Q: The target is a cyclophilin-like domain-containing protein from Vibrio: MKIQFVFDDSTVTATLNDSPSARDFVAILPLTLELEDYASTEKIAYLPSTLTKEGAPTGVSSTAGDISYYAPWGNLVVFYKNFGYAAGLINLGKIDGDLSRFTSSGSMKVTIEVVE

The starting nanobody, numbered sequentially along its chain, is: DVQLVESGGGLVQPGGSLRLSCAASGFTSRFSVFGWFRQAPGKEREFIGAISWGRGKTYYADSEQGRFTISRDNSKNTLYLQMNSLRPEDTAVYYCAKLKHSLSPDGNEDDYDYWGQGTLVTVSS

Folding the sequences together gives this model.
């Protein structure tokens, strides 16, 4: 499954896995979100809906480029630096290629949509 | 800088109630997560629970028995720990702390990078 992050000046594509959680995420697209920087490691936003945890492992380790859902708080997370393991973290997919658009310190408005 | 200041500790009789406060300043993100811990004399520091600032959603340690409630007041930048039905074994120094990142609710104290000074709660007749 291919999605894209549409910014005011560029578009970044990503590839989602075939997990139940990733399918739930696709089902609520398109979304317009304010991604906020957190800890100079990740961009995060609350999702408007809860994603299923069906079939999800207890947690996962994350690396730069991972797109994840943090079930305890309901966050969408895009990592632009390596993070490591967190219980309750569910990987949805990965940003394709260059992460530079996500590394700025400020908030960013983005529309997330399916590519087709 | 993030600063955390606990208050509200003191002497209370068994069966009593006490509300602790944690004044939090210097954090800029609504995605911040705060935890409450306690340390009894001669014991390791024990996780009580955590709260997400933005949503006010709480997570409690598996050992928590439903006597303590975590809350926050956004207008006062203050977290609370309401303790009911207090017992002598609840005697401890109570701490609030800020999580390094936006995630882990598991209570690993090494994931917290800012700590208050602690407030002493003594439960005795």
């Amino acid at each position: 499954m291919k999605i894209q992050f549409v910014f005011d000046d560029s578009t970044v594509t990503a590839t989602l896995n075939d997990s139940p959680s990733a399918r739930d995420f696709v089902a609520i697209l398109p979304l317009t979100l304010e991604l906020e920087d957190y800890a100079s490691t990740e961009k995060i936003a609350y999702l408007p809906s809860t994603l299923t945890k069906e079939g999800a492992p207890t947690g996962v380790s994350s690396t730069a480029g991972d797109i994840s859902y943090y079930a305890p708080w309901g966050n969408l997370v895009v990592f632009y630096k390596n993070f490591g393991y967190a219980a309750g973290l569910i990987n949805l997919g990965k940003i394709d290629g260059d992460l530079s658009r996500f590394t700025s310190s400020g908030s960013m408005k983005v529309t997330i949509e399916v590519v087709e | 800088d993030v600063q955390l200041v606990e208050s509200g500790g003191g002497l209370v009789q068994p069966g009593g109630s006490l509300r602790l406060s944690c004044a939090a300043s210097g954090f800029t993100s609504r995605f911040s997560v705060f935890g409450w811990f306690r340390q009894a004399p001669g014991k390791e520091r024990e996780f009580i629970g955590a709260i997400s600032w933005g949503r006010g959603k709480t997570y409690y340690a598996d050992s928590e028995q439903g006597r303590f409630t975590i809350s926050r007041d956004n207008s006062k930048n203050t977290l609370y720990l309401q303790m009911n039905s207090l017992r002598p074994e609840d005697t401890a120094v109570y701490y609030c702390a800020k999580l390094k990142h936006s995630l882990s609710p598991d209570g690993n104290e090494d994931d917290y990078d800012y700590w208050g000074q602690g407030t002493l709660v003594t439960v005795s007749s």

A: All structures and binding outcomes here are computed, not measured.

Q: Does the binder's S104->G design retain less predicted affinity than the starting template?

A: No, it retains about the same, so the template stays. This CDR3 residue hydrogen-bonds to target Y70 through its backbone, which glycine can also do.

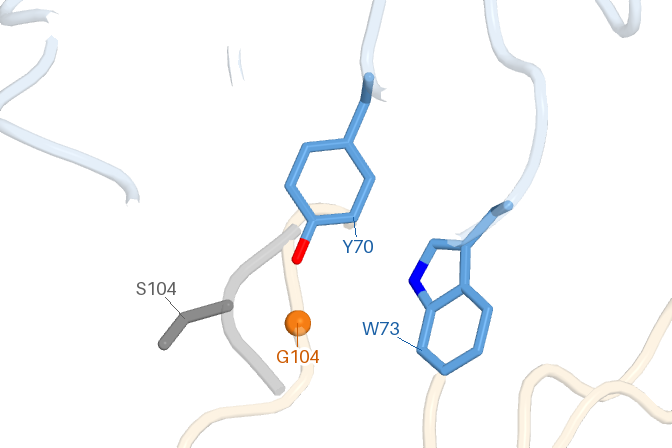
S104->G near target Y70 and W73, with the old side chain gray, the new residue orange and target residues blue. Each close-up shows one of several predicted models, with close polar atoms joined by dashes; the text goes by what most predictions agree on, which may be fewer bonds.

Q: Is R55->M predicted to be the better binder?

A: No, predicted worse. In CDR2, R55 lies against target Y46 and hydrogen-bonds to the backbone of target L47 and W73. Methionine's side chain cannot donate those bonds, a likely cause, though the design has no reliable pose.

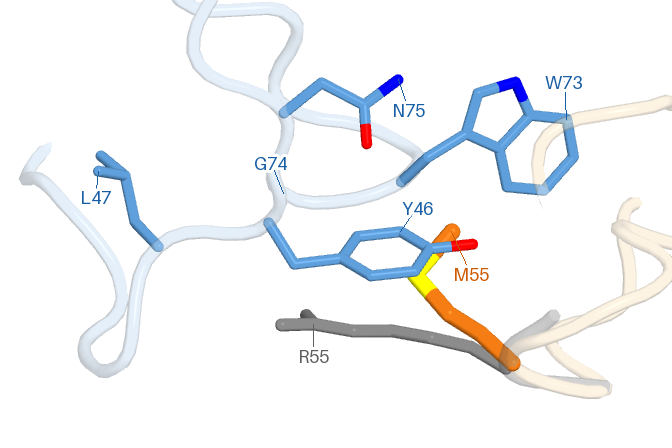
R55->M laid onto the template's pose, near target Y46, L47 and W73.

Q: Would L103->E be expected to bind better or worse than the template?

A: Worse. L103 in CDR3 occupies a largely hydrophobic pocket formed by target Y70, F79, F83, A86 and L89. The new pose is uncertain, but burying a negative charge there is probably costly.

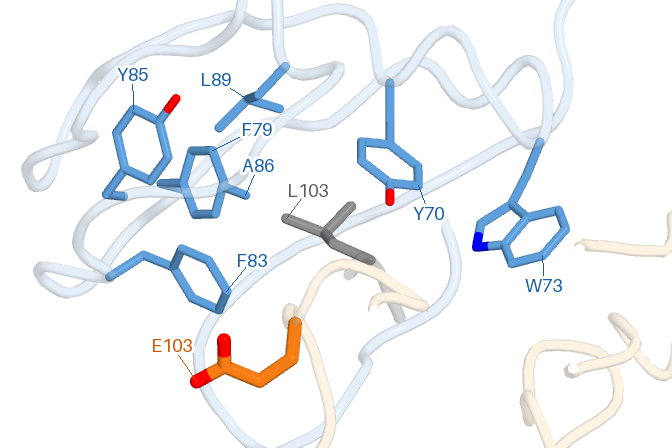
L103->E laid onto the template's pose, among target Y70, F79, F83 and L89.

Q: How's predicted binding affected by V33->L?

A: Negatively. V33 in CDR1 rests against target W73. The longer leucine may crowd that ring, although there is no dependable pose to confirm it.

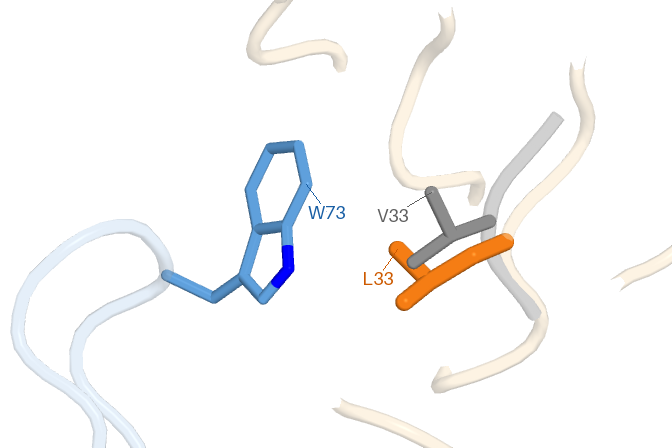
V33->L beside target W73.

Q: Is predicted binding increased, decreased or unchanged with R30->D?

A: Unchanged, or nearly, so the starting design remains the template. R30 in CDR1 forms a salt bridge with target E36, whereas aspartate only grazes target E36 and Y46. Binder S29 gains a hydrogen bond to E36, which may compensate.

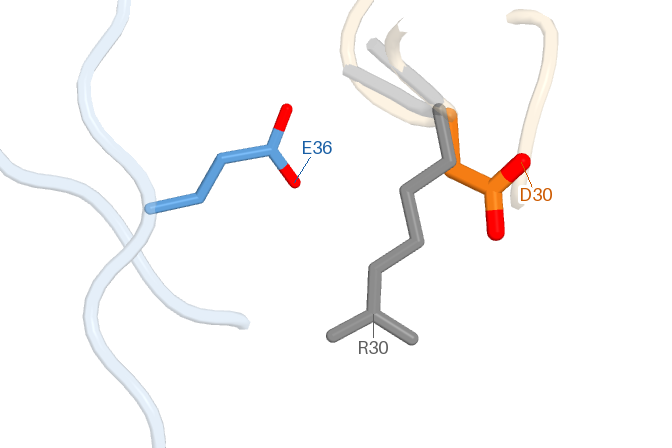
R30->D beside target E36.

Q: Does L103->I retain less modelled affinity than the template?

A: No, it holds more and becomes the template. Isoleucine keeps leucine's packing against target Y70, F79 and F83, but loses target A86 and L89 and the backbone hydrogen bond to Y70. These contacts do not explain the gain.

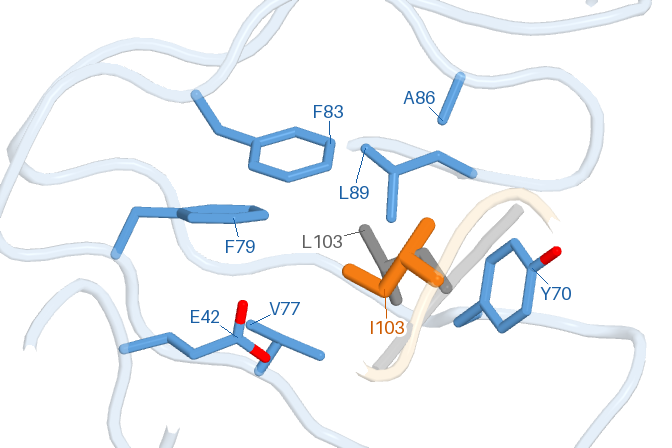
L103->I among target Y70, F79, F83, A86 and L89.

Q: Is S104->R, added to that template, predicted to be the better binder?

A: Yes, predicted better, and it carries forward. Serine offers a backbone hydrogen bond to target Y70. Arginine instead takes over the pocket of target Y70, F79, F83, A86 and L89 and forms a salt bridge with target E42. Its long hydrocarbon stem and positive tip plausibly suit a greasy pocket with an acid beside it.

The binder rearranges around it. I103 now meets target Y38, while S102 gives up target Y38 and E42 and replaces binder H101 against target F83. Binder R55 also gains a hydrogen bond to the backbone of target G74.

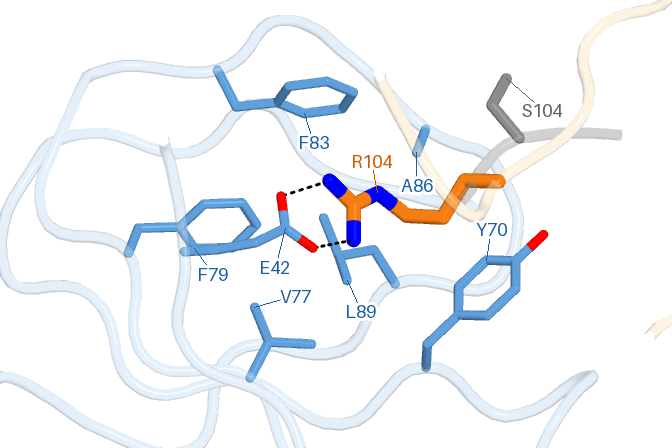
S104->R among target E42, Y70, F79, F83 and L89.

Q: Would S102->P bind better or worse than this template?

A: Far worse, by prediction. Serine sits against target F83, and the proline design cannot be placed with confidence. Proline restricts the backbone and removes its amide hydrogen, which may disrupt the CDR3 shape that positions binder I103 and R104.

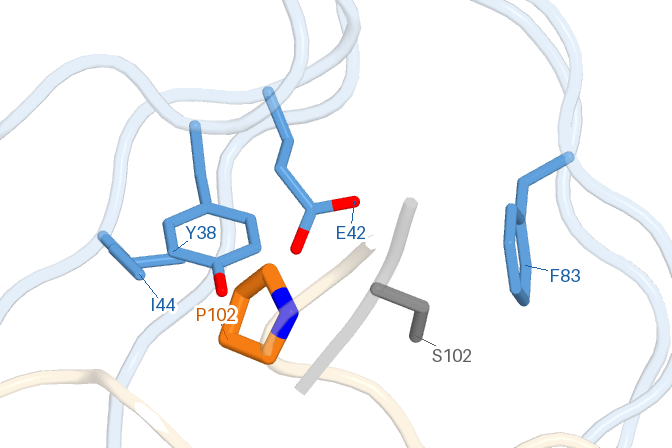
S102->P laid onto the template's pose, near target Y38, E42, I44 and F83.

Q: How's modelled binding affected by S102->F?

A: Negatively. Phenylalanine leaves target F83 for target Y38, I44, Y70, W73 and N75, with backbone hydrogen bonds to Y38 and W73. Binder K57 and H101 gain contacts too, but binder I103 loses its hold on Y38, I44 and W73. The ring appears to displace a neighbor better suited to that site.

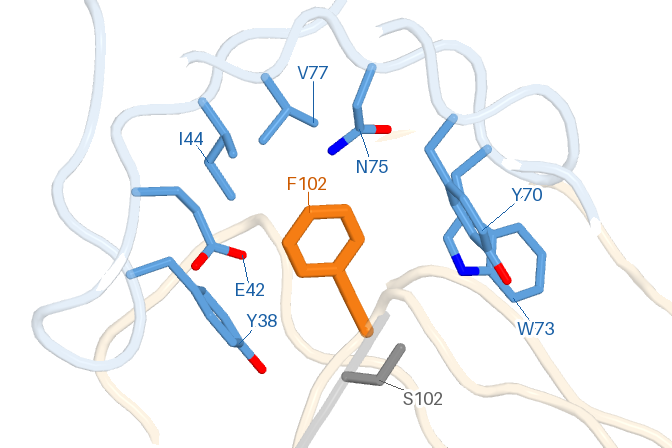
S102->F with the old binder laid onto the new pose, near target Y38, I44, Y70 and W73.

Q: How would you classify the predicted effect of F31->I on binding?

A: Greatly decreased. F31 in CDR1 spreads across target E36, Y38, I44, A45 and Y46. Isoleucine yields no trustworthy pose, and its smaller, branched side chain probably cannot cover that surface as a flat ring does.

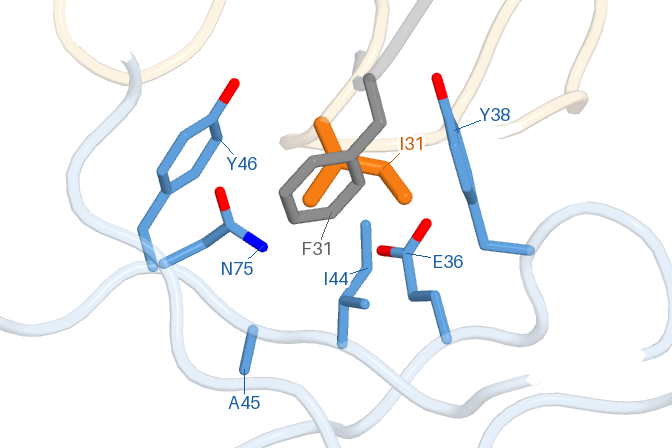
F31->I among target E36, Y38, I44, A45 and Y46.

Q: Does G54->W retain less predicted affinity than the template?

A: Yes, it retains less. G54 in CDR2 only brushes target Y46, and tryptophan packs against it. However, binder F31 loses target A45, and binder R55 loses its hydrogen bonds to the backbone of target W73 and G74. The bulk seems to cost its neighbors more than it adds.

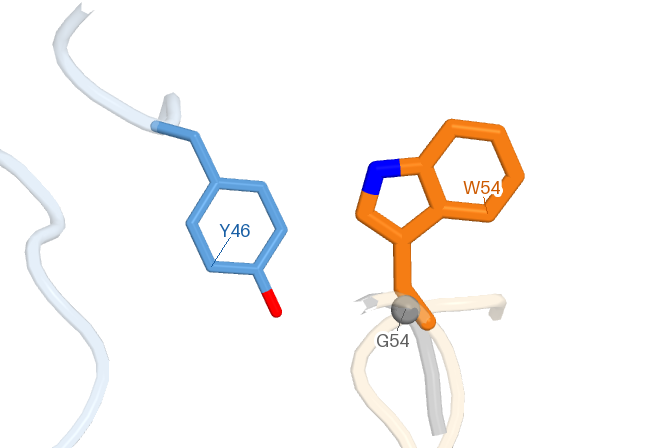
G54->W beside target Y46.

Q: Is I103->M predicted to be the better binder?

A: No, predicted far worse. In this template, I103 nestles against target Y38, I44 and W73, and its backbone hydrogen-bonds to W73. The methionine design has no clear placement. Since methionine is also hydrophobic, isoleucine's compact shape may be what matters.

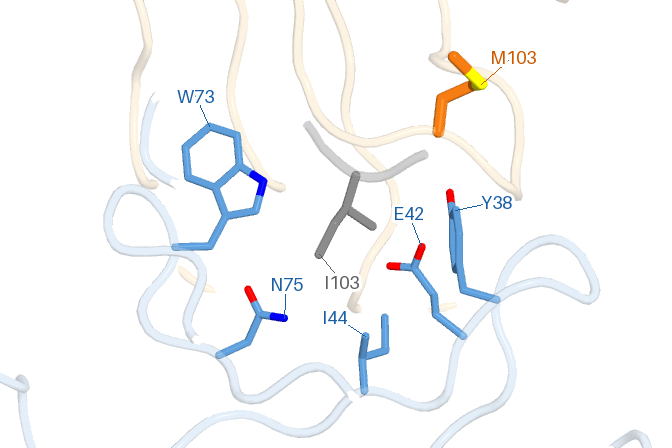
I103->M laid onto the template's pose, near target Y38, I44 and W73.

Q: Would K57->V be expected to bind better or worse?

A: Worse than the template. Both lysine and valine at this CDR2 position touch target W73, so the contacts leave the drop unexplained.

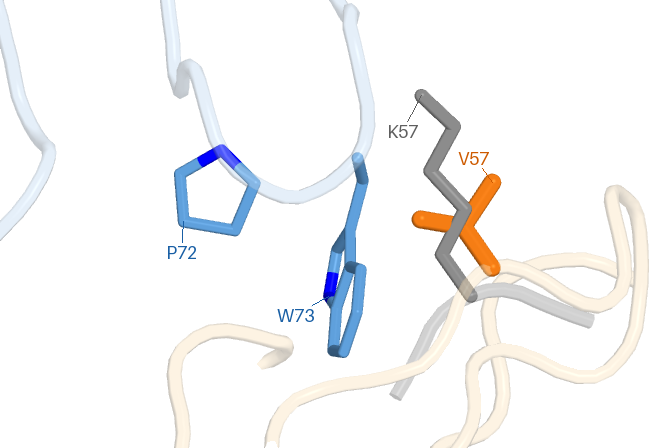
K57->V near target P72 and W73.

Q: How's predicted binding affected by Y59->L?

A: Positively, and this design becomes the template. Tyrosine at this CDR2 position contacts target W73, while leucine reaches both target P72 and W73. The smaller aliphatic side chain may fit this nonpolar stretch of loop more snugly.

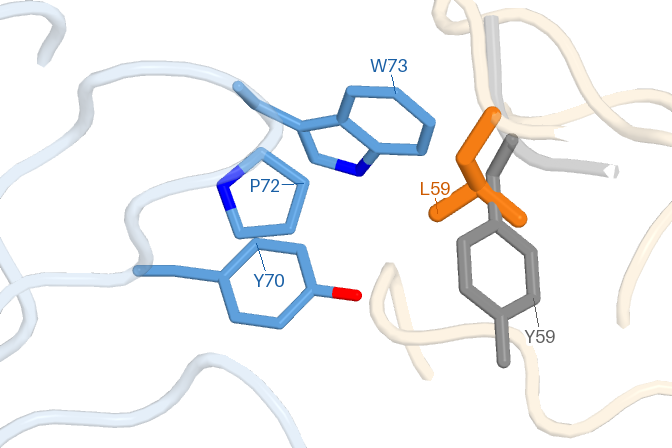
Y59->L near target Y70, P72 and W73.

Q: Does I103->L leave computed binding increased, decreased or unchanged?

A: Sharply decreased. Isoleucine's contacts with target Y38, I44 and W73 dwindle to a glancing touch on Y38. Binder S29, L59 and S102 also lose their packing against target Y38, P72 and F83, respectively. Leucine is the starting residue, but binder R104 now fills its former pocket. The present site seems to favor isoleucine's branch next to the backbone, which leucine and methionine both lack.

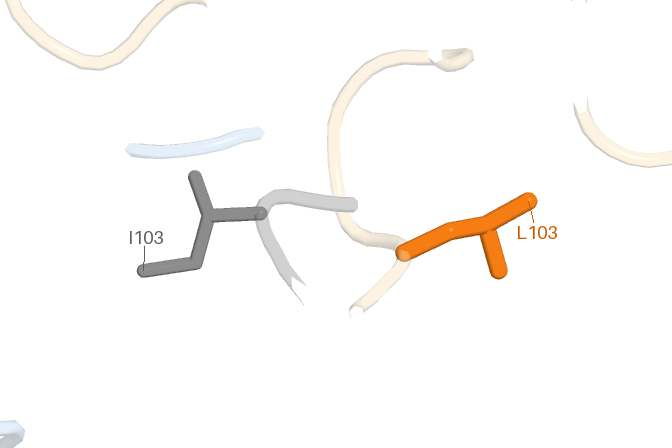
I103->L with the old binder laid onto the new pose and no target residue near enough to draw.

Q: Does P105->V retain less predicted affinity than the template?

A: Yes, it retains less. Valine keeps proline's contact with target W73 and adds a backbone hydrogen bond to target Y70, so the contacts do not account for the loss. Proline may help by stiffening CDR3.

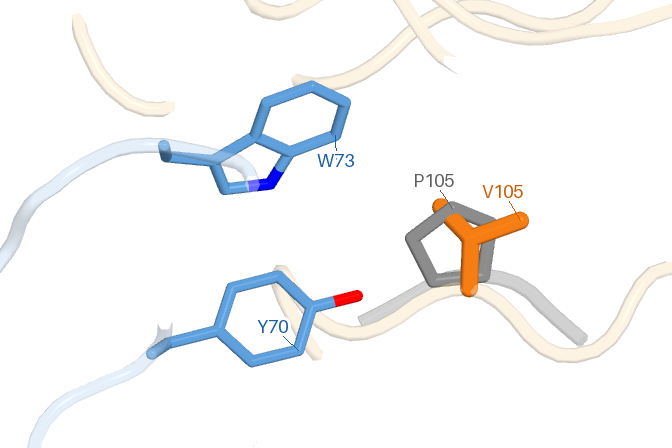
P105->V near target Y70 and W73.

Q: Which design comes out best overall?

A: L103->I + S104->R + Y59->L, which is predicted to bind far better than the start and has a confidently modelled interface. Its sequence is: DVQLVESGGGLVQPGGSLRLSCAASGFTSRFSVFGWFRQAPGKEREFIGAISWGRGKTLYADSEQGRFTISRDNSKNTLYLQMNSLRPEDTAVYYCAKLKHSIRPDGNEDDYDYWGQGTLVTVSS

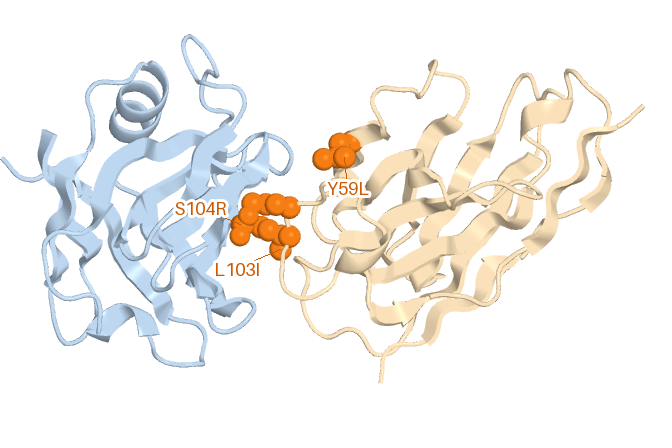
The whole final complex, with the target pale blue, the binder pale orange and the side chains of L103->I + S104->R + Y59->L as orange spheres.

Q: What does this target want from a binder?

A: In CDR3, the predictions favor arginine at 104, filling the pocket around target Y70, F79 and F83 while pairing with target E42, and isoleucine at 103 against target Y38, I44 and W73. A small serine at 102 and proline at 105 flank them.

In CDR1, they favor an aromatic ring at 31 over the patch around target Y38 and Y46. In CDR2, they favor R55 donating hydrogen bonds to the target backbone and L59 against target P72 and W73. Binder V33, S52, K57 and P105 also gather around W73.

They disfavor added bulk at binder positions 33, 54 and 102, proline at 102, valine at 57, and glutamate, methionine or leucine at 103. The salt bridge from binder R30 appears dispensable, at least in the starting design. Extra contacts alone do not ensure better predicted binding, especially when they come at a neighbor's expense.